# Fitting a nanobody to a cold-shock protein

A surface that mixes aromatic rings, aliphatic side chains and positive charges poses a chemical problem: a binder must cover the greasy parts while leaving the polar groups with partners or access to water. Here that surface belongs to a cold-shock DNA-binding family protein from Acetobacteraceae, and the binder is a nanobody (VHH).

Target sequence: MPTGTVVWYQAHKGYGFIRPDDGGPDVMVHASVVEAAGRRELKKGEEITYEATQLPKKPAPIVTRIAPG

Starting nanobody: QVQLVESVGGLVQPGDSLRLSCAASGPNFRINIMAWFRQVPGKEREFVSHIFDSGYAKYADSVEGRFTISRDSAKRTVYLQMNTLAPEDTAAYYCAALVFLYGSGNRVDVQFSWGQGTLVTVSS

In silico complex, binder last:
């Protein structure tokens, strides 16, 4: 499972970004994924293990799950 | 899976405005993100704008200040107001919708839908 660092998360905007440890582009994490993990927010700099799926014709994968660091 | 239908685009002159709409039908899921993309023949489909169910919106640099995305919270409809159109904005415009559904193991399932596209031509 990929790992990364939370760049930022803003609950009032309903999303944030994770910087992958492997050096790829930052990936978006939506509030639904954070809430499914039982959390209200993510902290900047927090290490996160996540799952993502690549959707057809979409340039970036979509985060579908996060796990406690 | 939700289906998306864009409004008819059009042929306009440089400096004109045009408003696109996109309505969702099918399963009555809450749509978490609605977006617009565009594609010029021979190029990859590119991001134009998206709007979250929170109301927060983001724009590509090339359209910020000229385009405005909005959505009707009571309807599953997204709009793109395009002002100060230029020939560089000529493209097929595609609506997109992303639905997050709770899955097993604290995971969400994702449904991602594209519209059929609508042509916007800005004369040179």
């Amino acid at each position: 499972m990929p790992t990364g660092t939370v760049v930022w998360y803003q609950a009032h905007k309903g999303y944030g970004f994770i910087r992958p440890d492997d050096g790829g582009p930052d990936v978006m994490v939506h509030a639904s994924v954070v809430e499914a993990a039982g959390r209200r927010e993510l902290k900047k700099g927090e290490e996160i293990t996540y799952e993502a799926t690549q959707l057809p014709k979409k340039p970036a994968p979509i985060v579908t799950r996060i796990a406690p660091g | 899976q939700v289906q998306l239908v864009e409004s008819v685009g059009g042929l306009v002159q440089p400096g004109d405005s045009l408003r696109l709409s996109c309505a969702a039908s099918g399963p009555n899921f809450r749509i978490n993100i609605m977006a617009w993309f565009r594609q010029v023949p021979g190029k990859e489909r590119e991001f134009v704008s998206h709007i979250f169910d929170s109301g927060y919106a983001k724009y590509a640099d090339s359209v910020e200040g000229r385009f405005t995305i909005s959505r009707d919270s009571a309807k599953r409809t997204v709009y793109l107001q395009m002002n100060t159109l230029a020939p560089e904005d000529t493209a097929a415009y595609y609506c997109a919708a992303l639905v997050f559904l709770y899955g097993s193991g604290n995971r969400v399932d994702v449904q991602f839908s594209w519209g059929q596209g609508t042509l916007v031509t800005v004369s040179s």

Numbering runs sequentially along each chain, without an antibody numbering scheme. All structures and outcomes described here are computed, not measured.

Initially, the nanobody's CDR1 and CDR2 loops meet target Lys13, Tyr15, His30 and Ser32. CDR3 reaches across a short helix and onto the strand bearing target Ile62, Thr64 and Arg65, while framework residues lie near target Lys57. Each variant makes one or more swaps in the working design, the best nanobody so far, and is compared with it.

## 1. S54L

S54L is expected to hurt badly. In CDR2, Ser54 hydrogen-bonds to the backbone of target Lys13. Leucine is larger and has no hydroxyl, and the variant cannot be placed reliably on the target. A small polar side chain probably suits this spot beside an exposed loop backbone.

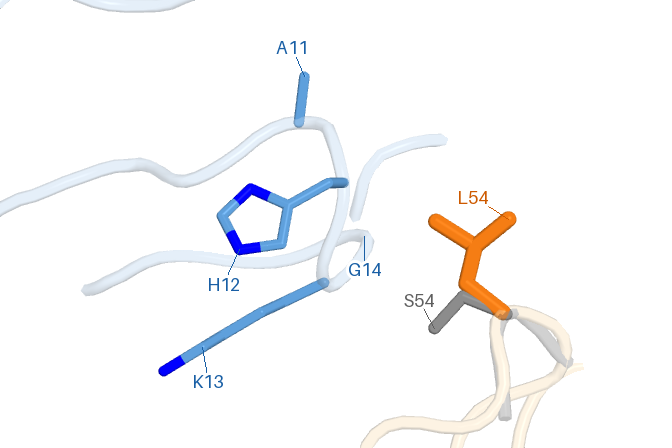
S54L is superimposed on the earlier pose near target His12, Lys13 and Gly14, with the old side chain gray, the new one orange and target residues blue. The close-ups each come from a single predicted structure, whose polar contacts are dashed; the discussion ignores those that don't recur across predictions.

## 2. K58E + N106G + R107Y

Together, K58E + N106G + R107Y are expected to hurt. Binder Lys58 in CDR2 only grazes target Tyr15, while in CDR3, Asn106 rests on target Ala36 and Arg107 on Thr64 and Arg65. The swaps reverse a charge, remove a side chain and introduce a ring. With no dependable pose, their effects cannot be separated.

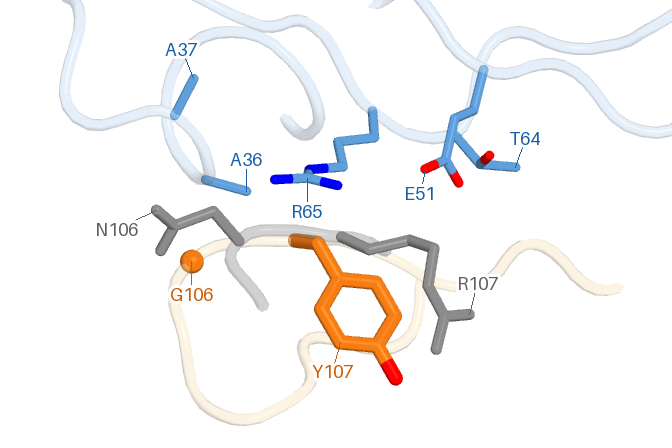
R107Y and N106G are overlaid on the earlier pose beside target Ala36, Thr64 and Arg65.

## 3. Y56S + L98F + R107Y

Y56S + L98F + R107Y is expected to hurt considerably. Tyr56 in CDR2 lies against target Lys13 and Tyr15, Leu98 in CDR3 meets target Ile62, and Arg107 covers target Thr64 and Arg65. One contact point loses a ring and two others gain one. The resulting binding mode is uncertain, and any of these changes could contribute.

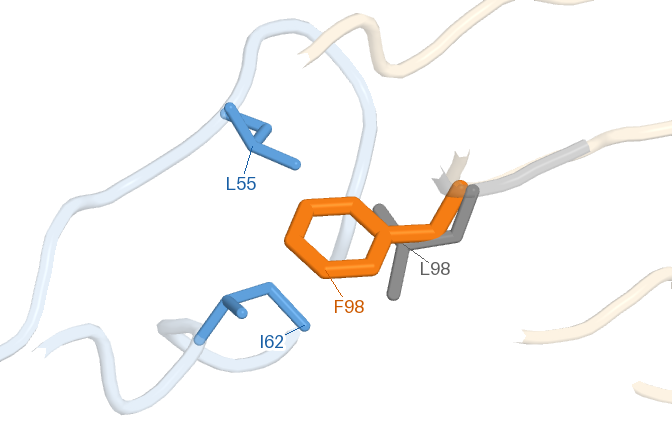
L98F appears with target Leu55 and Ile62, superimposed on the earlier pose.

## 4. F52W + Y102F + N106L

A large setback comes with F52W + Y102F + N106L, which is expected to hurt. Phe52 in CDR2 sits against the rings of target Tyr15 and His30, and CDR3's Tyr102 and Asn106 both touch target Ala36. The swaps add nonpolar surface, yet no convincing complex emerges. Greasier side chains do not automatically fit better.

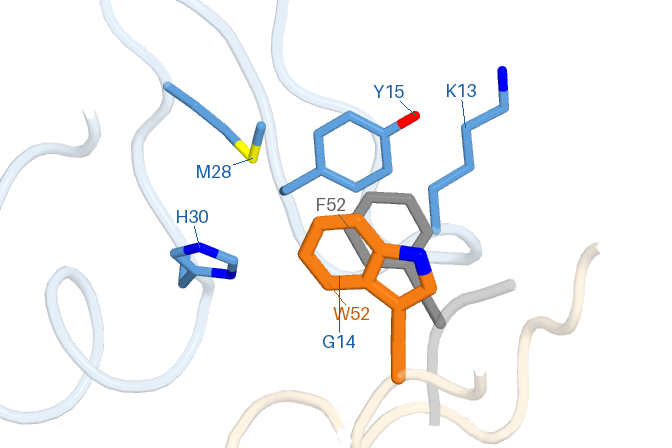
F52W is shown among target Tyr15, Met28 and His30.

## 5. Y56S

On its own, Y56S is expected to hurt severely. A tyrosine ring can cover both the hydrocarbon stem of target Lys13 and the ring of target Tyr15, whereas serine has far less reach. The pose becomes unreliable, suggesting that CDR2, with its present set of side chains, depends on that coverage.

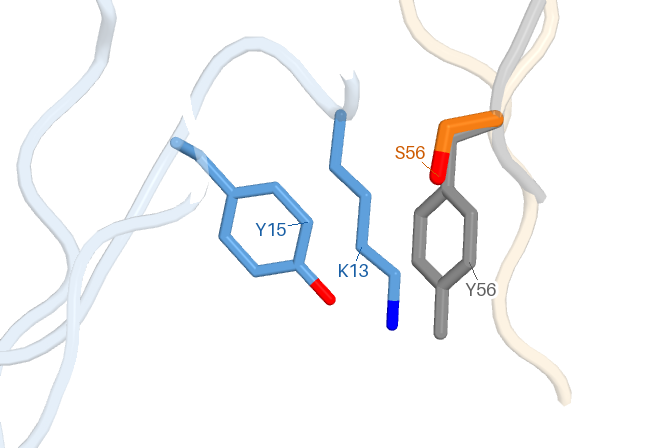
Y56S is laid over the earlier pose next to target Lys13 and Tyr15.

## 6. N32D + K58E + L98F

The combination N32D + K58E + L98F is expected to hurt. Asn32 in CDR1 touches target His30 and hydrogen-bonds to target Ser32. Binder Lys58 skims target Tyr15, and Leu98 contacts target Ile62. Two new acids might complement this lysine-rich site, while phenylalanine asks for more room than leucine. Without a trustworthy pose, the cause of the loss stays open.

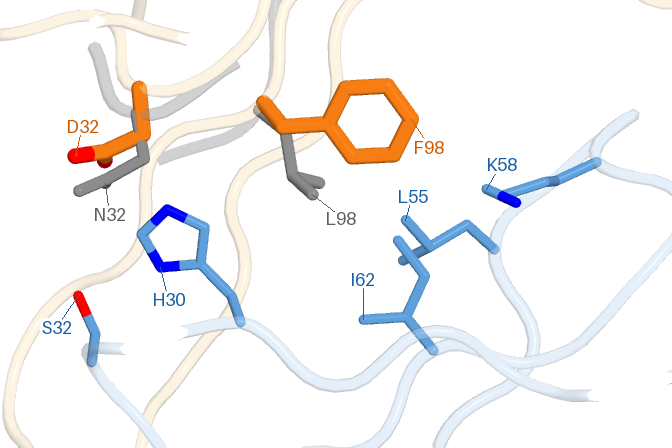
L98F and N32D are drawn with target His30, Ser32 and Ile62.

## 7. F52H + D53L + Y102D

F52H + D53L + Y102D is expected to hurt a great deal. The ring contacting target Tyr15 and His30 becomes smaller and more polar. Its neighbour Asp53, which hardly reaches target His30, turns hydrophobic, and an acid replaces the tyrosine on target Ala36. No clear binding arrangement is found, and no single swap can be blamed.

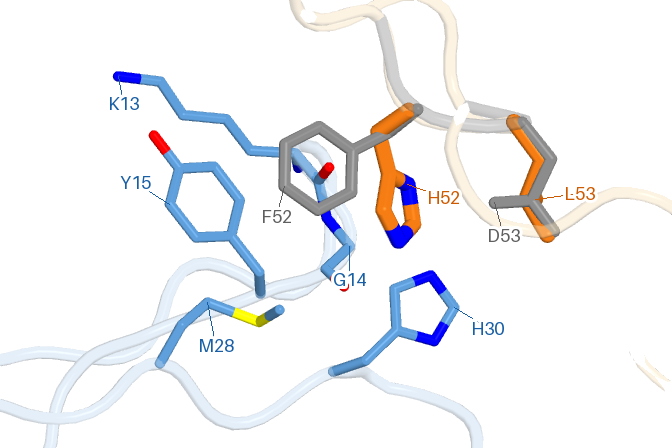
F52H and D53L are placed on the earlier pose near target Tyr15, Met28 and His30.

## 8. Y102P

Y102P is expected to help, and it enters the working design. Tyr102 rests on target Ala36, but Pro102 makes no lasting contact with the target. The backbone hydrogen bond from binder Gly105 to target Arg65 also disappears. These losses do not explain the gain. One possibility is that proline, by restricting the backbone, favors a useful CDR3 shape.

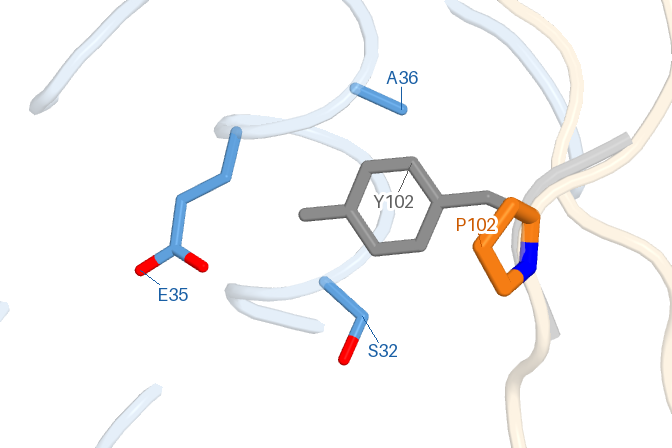
Y102P is shown beside target Ser32, Glu35 and Ala36.

## 9. R107Y

Taken alone, R107Y is expected to hurt. Arg107 lies along target Thr64 and Arg65, despite sharing the latter's positive charge. Tyrosine removes that repulsion, still touches Arg65, and both contacts and hydrogen-bonds to target Glu51, but it leaves Thr64. The flexible arginine may follow this strand better. A new hydrogen bond is no guarantee of improvement.

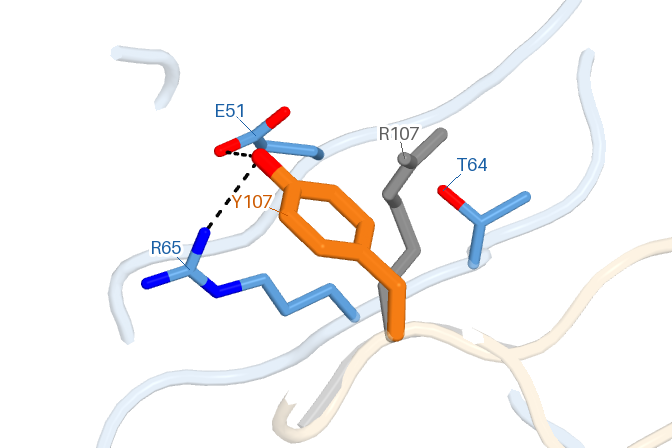
R107Y is drawn with target Glu51, Thr64 and Arg65.

## 10. Y56S + V99I + G103R

With Y56S + V99I + G103R, the change is expected to hurt greatly, and the pose is unresolved. Neither Val99 nor Gly103 in CDR3 touches the target consistently, though larger residues there could alter the loop. Removing Tyr56 from target Lys13 and Tyr15 may be explanation enough, given variant 5.

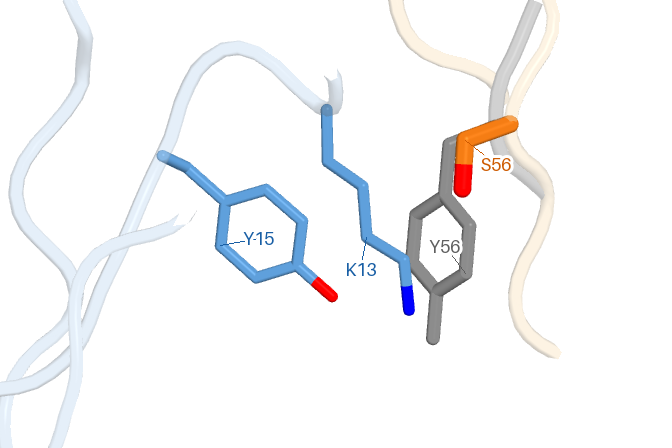
Y56S is overlaid on the earlier pose alongside target Lys13 and Tyr15.

## 11. N32D + Y56S + K58E

N32D + Y56S + K58E is expected to help greatly, and all three swaps join Pro102 in the working design. Asp32 keeps the contact with target His30. Ser56 still touches target Lys13 but gives up Tyr15. Binder position 58, where lysine has no steady partner, now holds a glutamate that hydrogen-bonds to target Tyr15 and lies against both Tyr15 and Phe17.

Other contacts appear too: binder Phe52 reaches target Met28, Ser54 settles against target Lys13, and framework Arg45 against target Lys57.

Each of these swaps has already appeared in a losing variant, so context matters. Plausibly, shrinking residue 56 lets Glu58 take over at target Tyr15, while the added negative charge suits a basic surface. No variant isolates which swap supplies the gain.

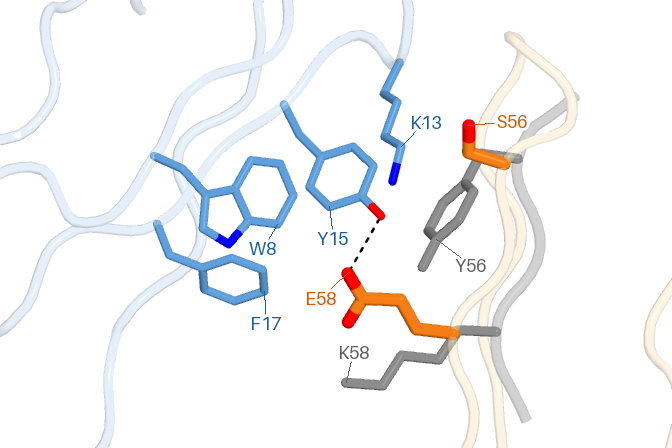
Y56S and K58E are shown with target Trp8, Lys13, Tyr15 and Phe17.

## 12. S54N + R107Y + V110T

The set S54N + R107Y + V110T is expected to hurt substantially. It enlarges the serine bonded to target Lys13's backbone, replaces the arginine on target Arg65, and puts a hydroxyl where CDR3's Val110 meets hydrophobic target Ile62. The complex cannot be modelled with confidence. R107Y is unfavorable alone in variant 9, but the other swaps may add to the cost.

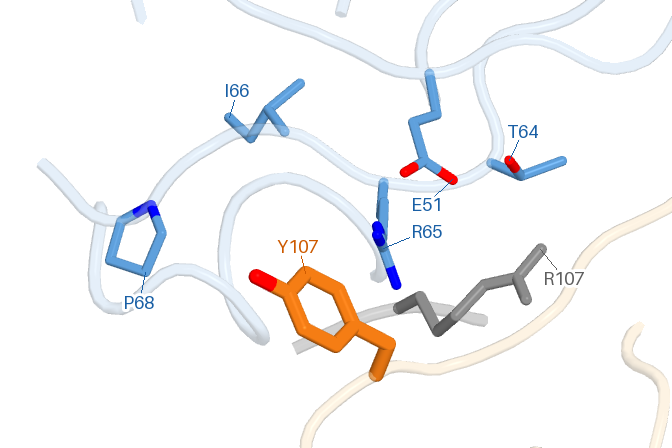
R107Y appears near target Glu51, Thr64 and Arg65.

## 13. F52W

By itself, F52W is expected to hurt sharply. Tryptophan touches the same target residues as phenylalanine: Tyr15, Met28 and His30. Nearby, however, binder Ile33 loses target His30 and Glu58 loses target Phe17. The larger ring seems to keep its own partners at its neighbours' expense, which suggests a tight size limit.

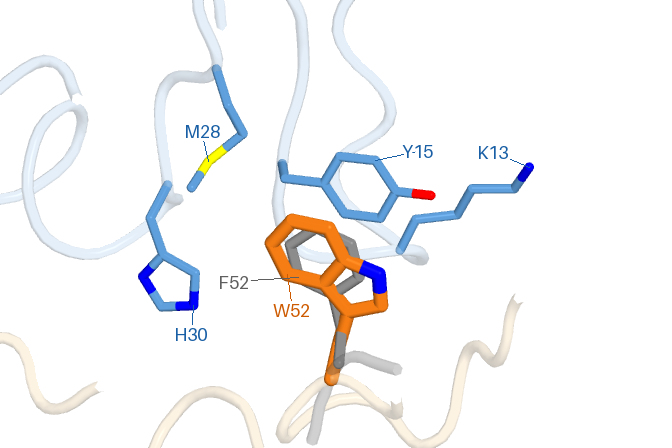
F52W is drawn with target Lys13, Tyr15, Met28 and His30.

## 14. I33R + S54R + S56K

I33R + S54R + S56K is expected to hurt heavily. Ile33 in CDR1 contacts target His30, and both serines sit against target Lys13. All three become long, positively charged residues, and no credible pose remains. Crowding and repulsion from Lys13 are both plausible causes.

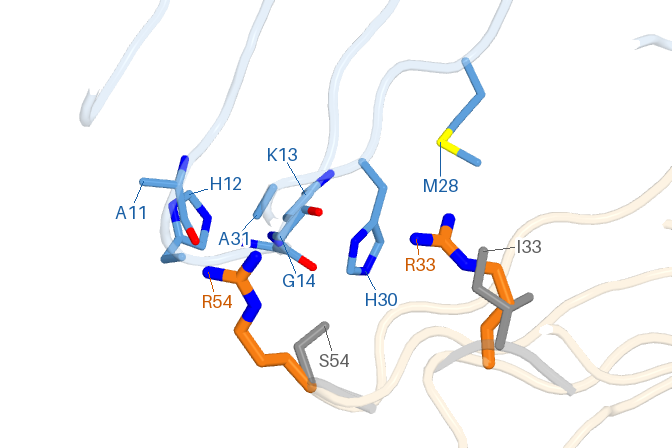
S54R and I33R are superimposed on the earlier pose near target Lys13, Met28 and His30.

## 15. D32E + E58W + L98M

As a group, D32E + E58W + L98M is expected to hurt markedly. Glu32 stays on target His30 and adds a hydrogen bond to target Ser32. Trp58 retains target Phe17 but loses both the packing and the hydrogen bond with Tyr15. Met98 touches target Leu55 in place of Ile62.

Farther away, binder Phe37 leaves target Pro59, Asn106 stops resting on target Arg65, and Arg45 is no longer close to the like charge of target Lys57. The loss at Tyr15 is a reasonable suspect, though the changes are too widespread to be sure.

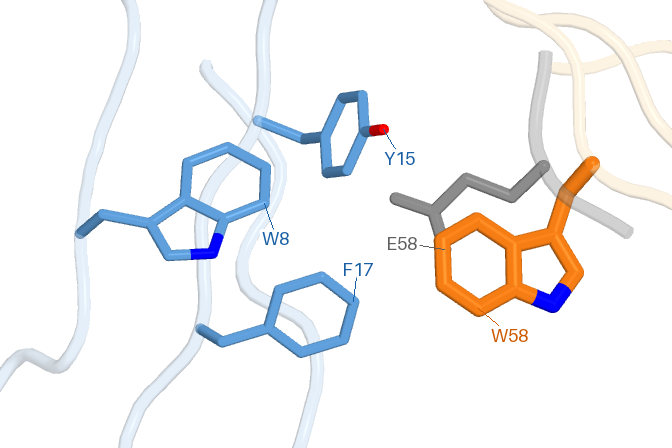
E58W is shown beside target Trp8, Tyr15 and Phe17.

## 16. F100H + N106L + V108Y

F100H + N106L + V108Y, all in CDR3, is expected to hurt by a wide margin. Phe100 bridges target His30, Ser32, Val33 and Ile62. Asn106 now hydrogen-bonds to target Arg65. Val108 fits against target Ser32, Val33 and Thr64, forming a backbone-to-backbone hydrogen bond with Thr64.

The variant has no well-defined pose. A more polar ring, a lost amide and extra bulk beside the paired backbones could each be responsible.

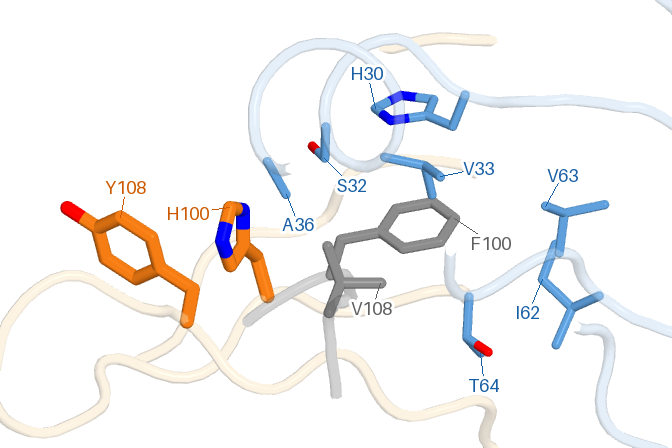
F100H and V108Y are laid over the earlier pose among target His30, Val33, Ile62 and Thr64.

## 17. D32G + L98R + F112L

The swaps D32G + L98R + F112L are expected to hurt badly. They remove the side chain touching target His30, put a charge beside target Ile62, and shrink the CDR3 residue covering target Leu55 and Lys58. The pose is again in doubt. Arginine looks ill-suited to a hydrophobic patch bordered by lysines, but its effect is not isolated.

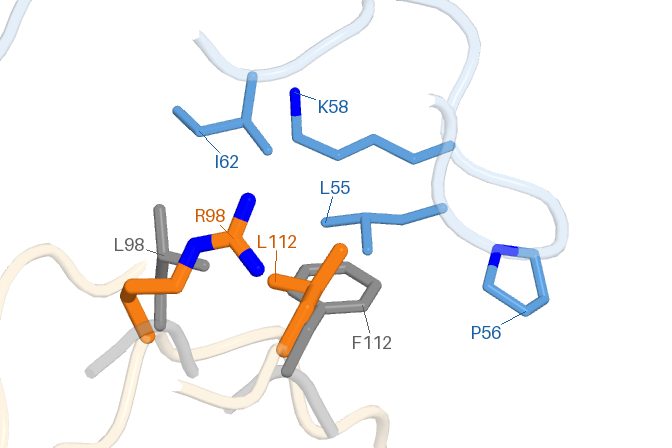
L98R and F112L are overlaid on the earlier pose near target Leu55, Lys58 and Ile62.

## 18. S56Q

S56Q is expected to hurt. Glutamine touches target Lys13 just as serine does, but binder Ser54 no longer packs against that lysine. In this version of CDR2, the longer side chain may disturb its neighbour without finding a new partner of its own.

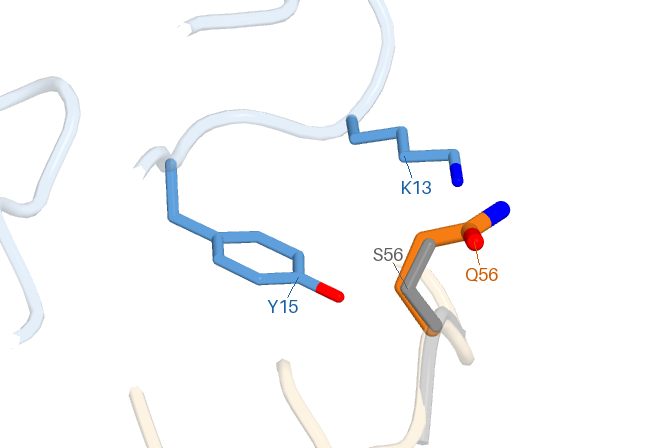
S56Q is drawn next to target Lys13 and Tyr15.

## What this target wants from a binder

The best design is variant 11, carrying N32D + Y56S + K58E + Y102P. Its interface is modelled with confidence, and it is predicted to bind far better than the starting nanobody.

Final nanobody: QVQLVESVGGLVQPGDSLRLSCAASGPNFRIDIMAWFRQVPGKEREFVSHIFDSGSAEYADSVEGRFTISRDSAKRTVYLQMNTLAPEDTAAYYCAALVFLPGSGNRVDVQFSWGQGTLVTVSS

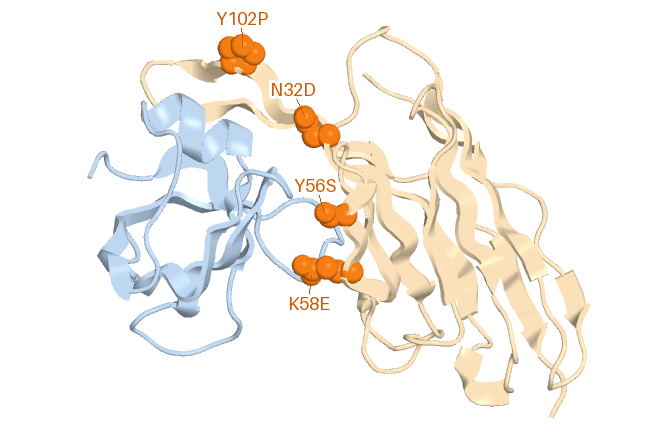
The whole final complex shows the target in pale blue, the binder in pale orange and the side chains that differ from the start as orange spheres.

Around the target's aromatic patch, the predictions favor a closely fitted CDR2. Binder Phe52 supplies a suitably sized ring for target Tyr15, Met28 and His30, and small, polar Ser54 bonds to the backbone of target Lys13. Glu58 engages target Tyr15 and Phe17, while Asp32 and Ile33 in CDR1 meet target His30. Serine at binder position 56 is favored only in the design that also has both new acids.

In CDR3, the favored design keeps hydrophobic Leu98, Phe100, Val108 and Val110 over target Val33 and Ile62, with a backbone bond from Val108 to target Thr64. Binder Phe112 and framework Phe37, Arg45 and Trp114 cover the target loop from Leu55 to Pro59. These preferences are less certain, since those positions are changed only in combinations or not at all. Binder Asn106 and Arg107 meet target Arg65, and proline is preferred to tyrosine at 102 despite making no steady contact.

The predictions argue against tryptophan at binder position 52, leucine at 54, glutamine in place of Ser56 and tyrosine at 107. More tentatively, they discourage new positive charges near the target's lysines. They favor side chains that fit together with their neighbours over added bulk or an isolated extra hydrogen bond.